# Side-chain edits in a minibinder against a Bacillaceae DUF4325 protein

The starting design is a helical minibinder of 91 residues that lays its first two helices against a DUF4325 domain-containing protein from Bacillaceae.

Target sequence: MERVFVKDIINSKIAVSPEKGELLYRYLENAIHKRKKTTLSFLDVNDTTTAFLNKAIGNLYNHFSSDVLNQTLTIADMDNLDKYLLSKVITRAKLDIKTNENLTKNIDEVFENE

Starting design: MIAEDYVEVLRVIRKLPSRDQIPLADLADQHASSFFAGDGPAAEEFKKKLEAQYEKAAARNGPYQETFQQLGRAMQALFDTVERIIEKAQQ

This is the structural model for those sequences.
Amino acid sequence: MERVFVKDIINSKIAVSPEKGELLYRYLENAIHKRKKTTLSFLDVNDTTTAFLNKAIGNLYNHFSSDVLNQTLTIADMDNLDKYLLSKVITRAKLDIKTNENLTKNIDEVFENE
Amino acid sequence: MIAEDYVEVLRVIRKLPSRDQIPLADLADQHASSFFAGDGPAAEEFKKKLEAQYEKAAARNGPYQETFQQLGRAMQALFDTVERIIEKAQQ
């Protein structure tokens, strides 16, 4: 419903560093908590890294379910190379969550903590 | 400063033939991730891998020789910046 631009949120067209990724993460976290449907545009941001994308987008998967993210966040205006990098970030984030859930479940099943 | 060096490397990579873009960008990205994580040994490993991939791609791309020369200069500027940062941190 609402379209926002990465370059405006991080006040830069350079989406490389984890620090700039954290600025974007804080914005998105707040919007998702409010269930505000957001289209995030990478217009004029053609050069990004997984260091940025992990902090900004990958980290969302640590705090929100995929269902919530799919209902509230849409990514737009990435070129093919940036889409490739983002897909690596999302795939790894989902895999890390699955691994952590399995480890936590096994520990809880063996040692019940109350 | 170093973010600008990564941007220049990635920008020049986009001018290459499509078959060379992902292998080079992936290594440049892994170097960036290692550097920002403070993992010097990993960053050095990915620098070497990126240089090797660059040499292989450059050797077979005669029509793109000028673009590869531009990439080589961008990569050197990046690695020089990394070296200065490391030297400053060791003082």
């Amino acid at each position: 419903m609402e379209r926002v631009f990465v370059k405006d949120i991080i006040n830069s067209k350079i989406a490389v560093s984890p620090e700039k990724g954290e600025l974007l993460y804080r914005y998105l976290e707040n919007a998702i908590h409010k269930r505000k449907k957001t289209t995030l545009s990478f217009l004029d941001v053609n050069d990004t890294t997984t260091a940025f994308l992990n902090k900004a987008i990958g980290n969302l998967y640590n705090h929100f379910s995929s269902d919530v993210l799919n209902q509230t966040l849409t990514i737009a205006d990435m070129d093919n190379l940036d889409k490739y990098l983002l897909s690596k970030v999302i795939t790894r984030a989902k895999l890390d969550i699955k691994t952590n859930e399995n480890l936590t479940k096994n520990i809880d099943e063996v040692f019940e903590n109350e | 400063m170093i973010a600008e060096d990564y941007v220049e490397v990635l920008r020049v990579i986009r001018k290459l033939p499509s078959r060379d873009q992902i292998p080079l960008a992936d290594l440049a990205d892994q170097h960036a991730s290692s550097f920002f994580a403070g993992d010097g040994p990993a960053a050095e490993e990915f620098k070497k891998k990126l240089e090797a991939q660059y040499e292989k791609a450059a050797a077979r791309n005669g029509p793109y020789q000028e673009t590869f020369q531009q990439l080589g200069r961008a990569m050197q500027a990046l690695f020089d910046t990394v070296e200065r940062i490391i030297e400053k941190a060791q003082q």

On binder helix 1, A3 and Y6 rest against target V16, V7 meets target I14 and D47, and R14 reaches an acidic cluster formed by target D47, D79 and D82. On helix 2, I22, A25 and D26 lie along target L81, Y84 and K88. Further along, D29 and S33 hydrogen-bond to target T50, and F36 covers target V16, S17 and P18. All structures and outcomes here reflect a model's predictions, not laboratory measurements. Each mutant is made from and compared with the current lead, initially the starting design.

1. R14M leaves predicted binding about the same and is not kept. Methionine still touches target L81 but gives up the salt bridges to the acidic cluster and a hydrogen bond to the backbone of target N46. These polar contacts apparently bring little net benefit.

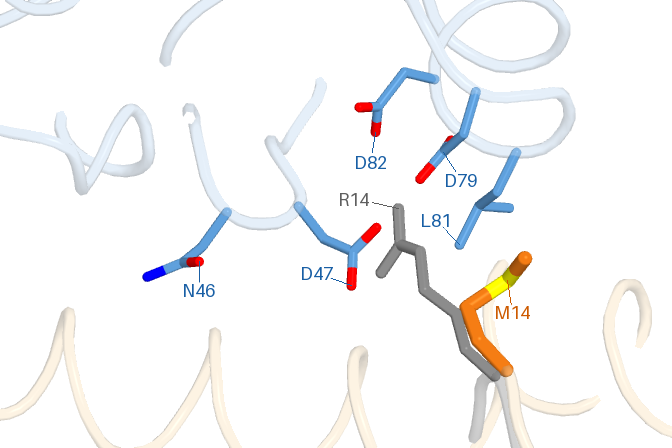
R14M, with the old side chain in gray, the new one in orange, and target N46, D47, D79, L81 and D82 in blue. Here and below, any dashes link polar atoms that lie close in one sampled model; only those that persist from model to model count as bonds in the text.

2. D29Y is predicted to bind far worse. The helix 2 aspartate hydrogen-bonds to both the backbone and side chain of target T50 and lies against target L85. With tyrosine, the binder cannot be placed reliably, perhaps because a large ring does not fit this close polar site.

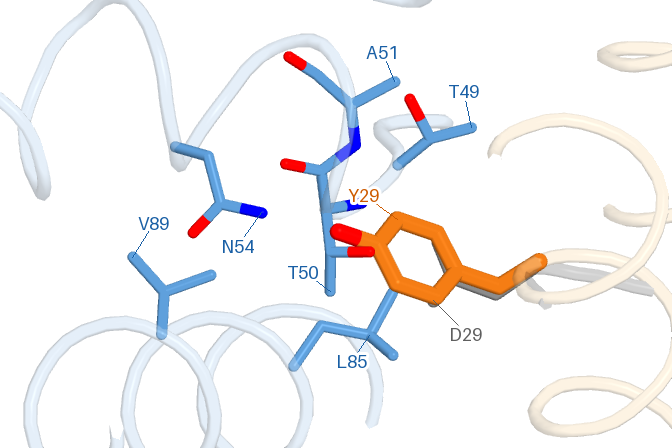
D29Y overlaid on the earlier pose, near target T49, T50, A51 and L85.

3. Y6L underperforms in silico. Tyrosine on helix 1 sits against target V16, whereas the leucine mutant has no well-defined docking position. A shorter aliphatic side chain seems a poor substitute for the ring.

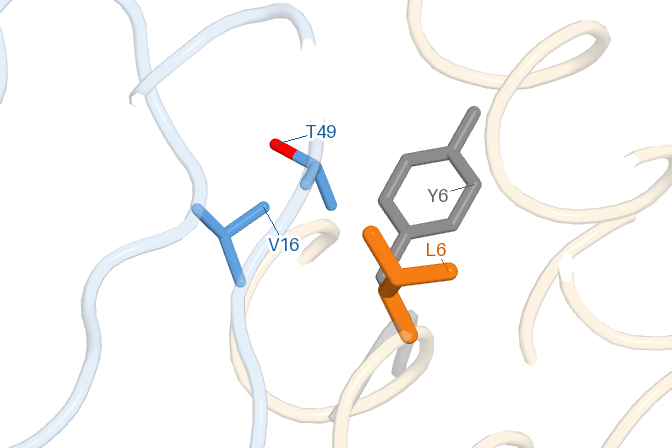
Y6L overlaid on the earlier pose, beside target V16 and T49.

4. With A32E, the modelled interaction gets weaker. This helix 2 alanine only grazes target T49, yet glutamate leaves the binder's placement uncertain. There may be little room here for a longer, charged side chain.

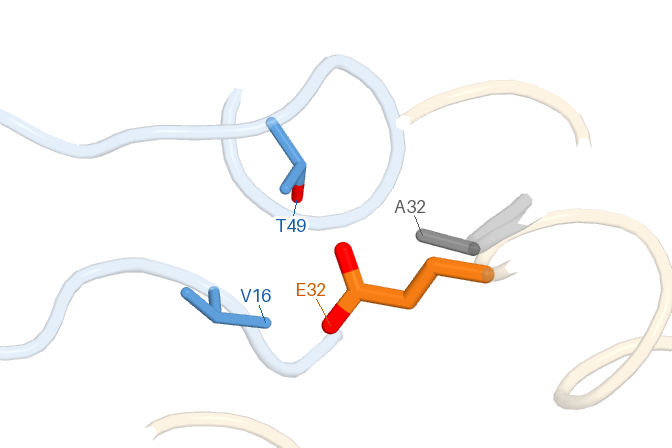
A32E superposed on the earlier pose, with target V16 and T49.

5. R14Y is much less likely to bind, by the model. Arginine's links to the target's acidic cluster are removed, and no dependable arrangement emerges. Since methionine is tolerated, the rigid bulk of the ring is a likelier cause than the missing charge.

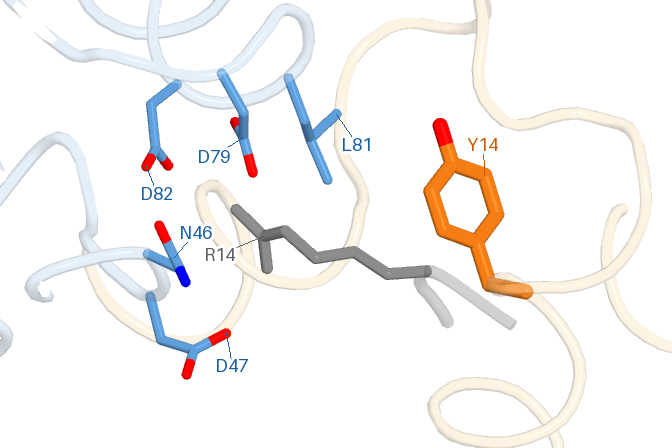
R14Y overlaid on the earlier pose, near target D47, D79, L81 and D82.

6. D26Q performs on a par with the current lead in silico, so aspartate stays. Packing against target Y84 and a salt bridge to target K88 give way to a hydrogen bond with Y84, while binder R14 gains packing against target D47. The exchange appears roughly even.

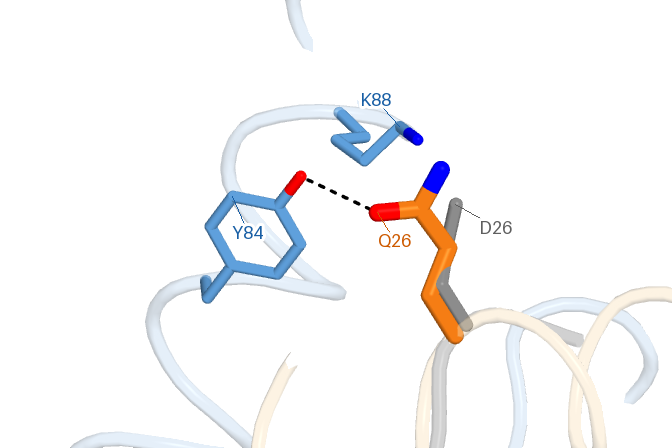
D26Q beside target Y84 and K88.

7. Y6W makes the modelled interaction much weaker. Where tyrosine rests on target V16, tryptophan yields no trustworthy placement. Aromatic character alone seems insufficient, and the larger indole may not fit.

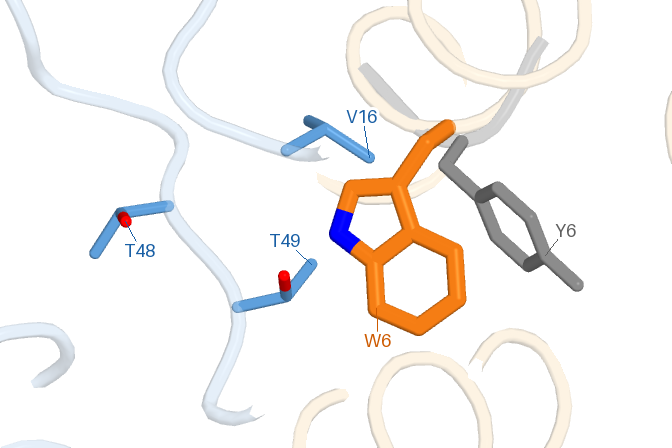
Y6W superposed on the earlier pose, with target V16, T48 and T49.

8. L10V is predicted to bind far better and becomes the current lead. Leucine on helix 1 only brushes target D47, T48 and T49, while valine settles against D47. Binder Y6 gains packing and a backbone hydrogen bond at target T48, and binder D29 now meets target T49. Replacing leucine's particular branched shape may let both helices seat more closely on this loop.

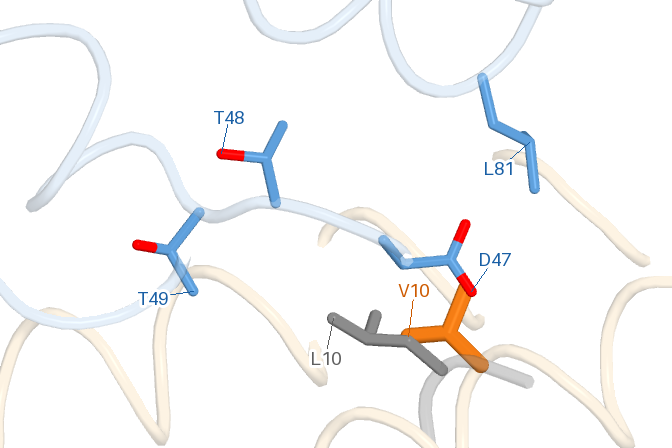
L10V with target D47, T48, T49 and L81.

9. Y6L, now alongside V10, underperforms by a wide margin in silico. Tyrosine here contacts target V16, T48 and T49 and hydrogen-bonds to the T48 backbone. Leucine has neither its reach nor its hydroxyl, which may explain why the mutant finds no settled position.

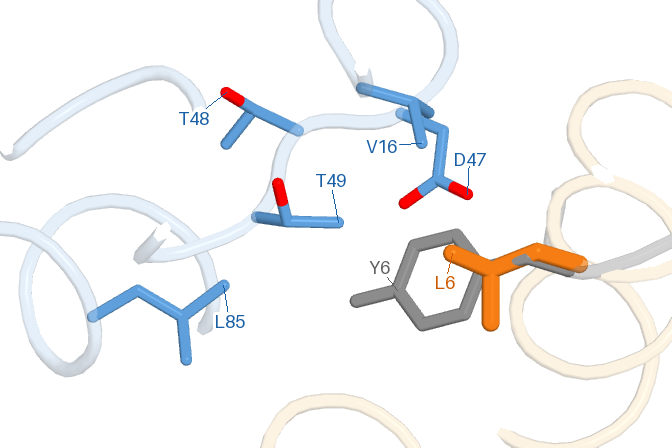
Y6L near target V16, D47, T48 and T49.

10. R14L has little effect on predicted binding and is not carried forward. The salt bridges to the acidic cluster and the packing on target L81 disappear, leaving a faint touch on target D47. As with methionine, the charge at this position looks dispensable.

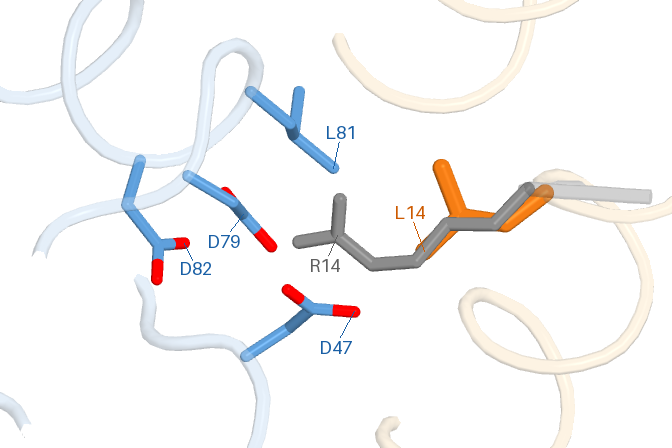
R14L facing target D47, D79, L81 and D82.

11. With S33D, the modelled interaction weakens sharply. Serine hydrogen-bonds to target T50 and the backbone of target A51, and also packs against A51. The aspartate mutant has no reliable bound arrangement, plausibly because a larger, charged group is costly to bury where a hydroxyl fits.

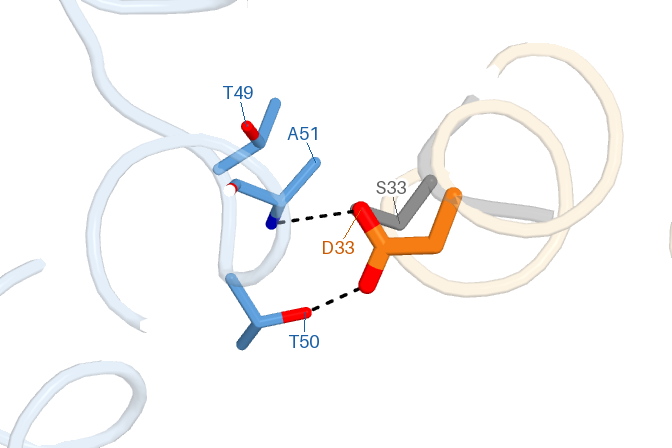
S33D beside target T49, T50 and A51.

12. G72A makes no appreciable difference in silico and is set aside. Neither residue at this helix 4 position keeps contact with the target. Alanine generally favors helices more than glycine does, but no benefit shows here.

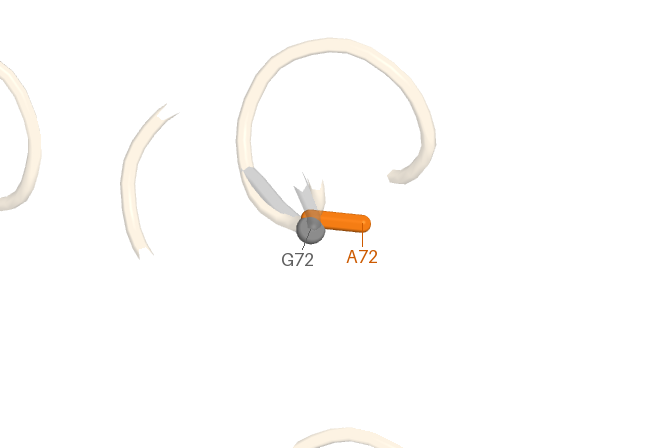
G72A, with no target residue close enough to draw.

13. I85E outperforms the current lead in silico and is carried forward with V10. This binder position on helix 4 has no persistent target contact before or after, so the contacts do not explain the gain.

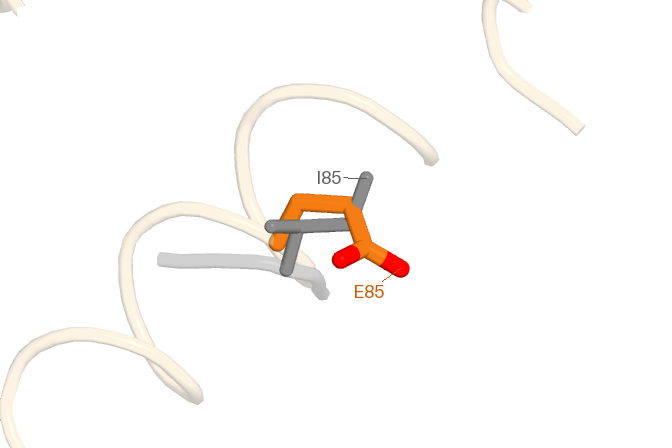
I85E, with no target residue near enough to show.

14. F36D is predicted to bind much worse. Phenylalanine covers target V16, S17, P18 and A51, whereas aspartate holds none of them and the binder shifts. Binder A3 and Y6 lose target V16, and Y6 loses its bond to the target T48 backbone. New contacts from binder V7, R11 and D26 to target V16, D47 and Y84, respectively, do not compensate. This largely nonpolar patch appears to need hydrophobic cover.

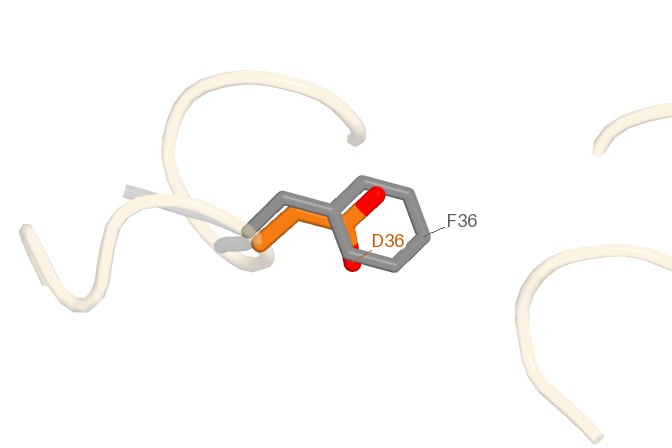
F36D, with the old binder laid onto the new pose and no target residue close enough to draw.

15. With V10R, the modelled interaction gets stronger, and this mutant becomes the current lead. Arginine retains valine's packing on target D47, reaches target L81, forms salt bridges with target D47 and D82, and hydrogen-bonds to the target T48 backbone. Binder R14 loses its own bridge to D82. Small size is therefore not the rule at position 10, where a long, flexible cation seems to suit the acidic surroundings.

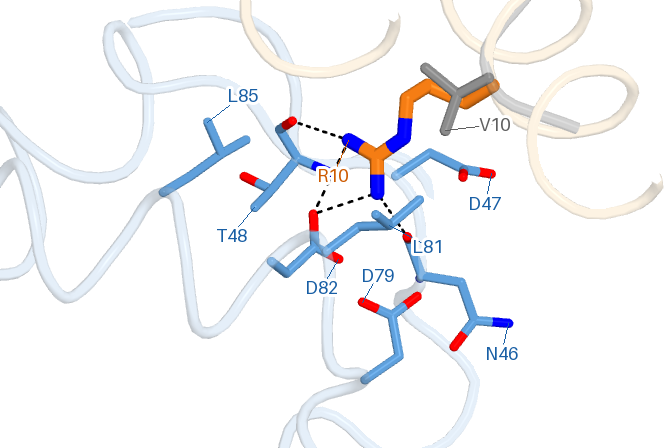
V10R among target D47, T48, D79, L81 and D82.

16. Y6L, this time alongside R10 and E85, is far less likely to bind, by the model. Tyrosine's contacts with target V16, T48 and T49 shrink to a glancing touch on T49. Binder R10 also loses its hold on the target T48 backbone and L81, suggesting that Y6 helps keep the arginine in place.

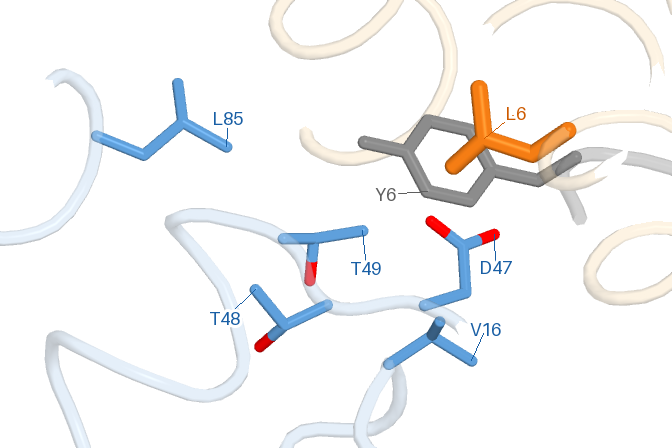
Y6L with target V16, D47, T48 and T49.

17. Y64F leaves the modelled interaction essentially unchanged and is not adopted. The edit removes a hydroxyl from a binder loop, where neither ring steadily touches the target.

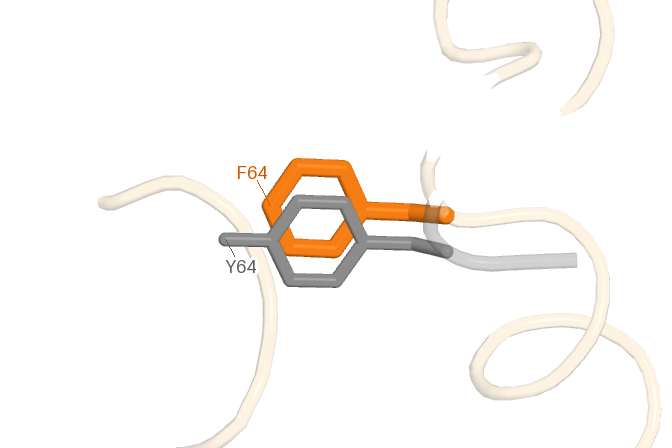
Y64F, with no target residue within drawing range.

18. K48R is predicted to bind about as well as the current lead, which stands. The edit preserves a positive charge on binder helix 3, and neither side chain makes lasting contact with the target.

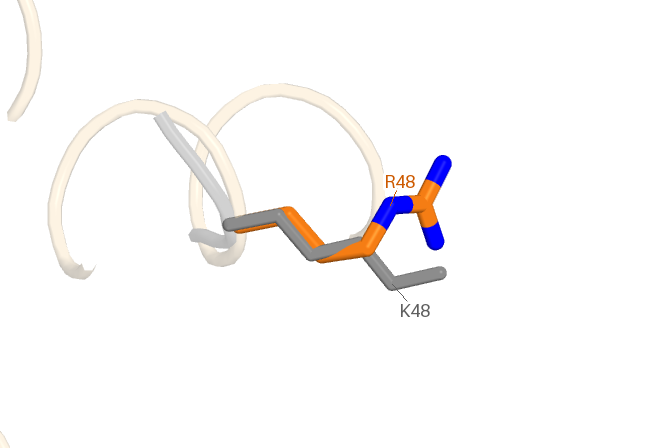
K48R, with no target residue near enough to draw.

The best design overall is mutant 15, which carries L10R/I85E relative to the start. It is predicted to bind far better than the starting design, and its interface is modelled with confidence.

Final design: MIAEDYVEVRRVIRKLPSRDQIPLADLADQHASSFFAGDGPAAEEFKKKLEAQYEKAAARNGPYQETFQQLGRAMQALFDTVEREIEKAQQ

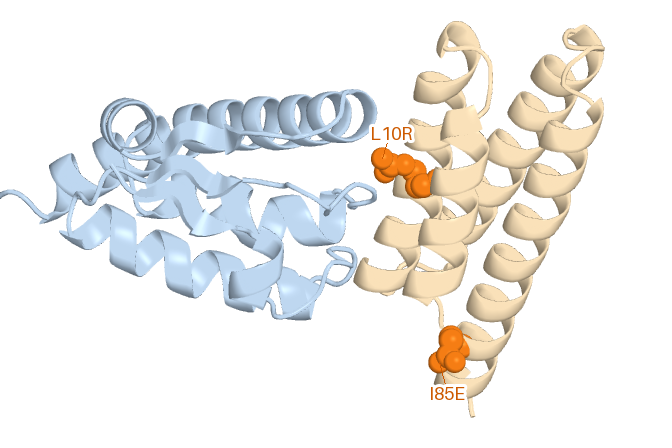
The whole final complex, with the target in pale blue, the binder in pale orange, and the L10R/I85E side chains as orange spheres.

The predictions favor a binder that fits closely around the target's D47 to A51 stretch and covers the neighboring V16 to P18 patch. On helix 1, that means tyrosine at position 6 to pack and hydrogen-bond to the target T48 backbone. At position 10 it means arginine, which pairs with target D47 and D82, with valine next best and well ahead of leucine. On helix 2, the predictions favor the short polar D29 and S33 at target T50, and a hydrophobic ring at position 36. Glutamate at binder position 85 is also favored, for reasons the contacts do not reveal.

Salt bridges differ in their predicted value, since binder position 14 accepts methionine or leucine and position 26 accepts glutamine. The edits to avoid, by the model, are leucine or tryptophan at 6, tyrosine at 14 or 29, glutamate at 32, and aspartate at 33 or 36.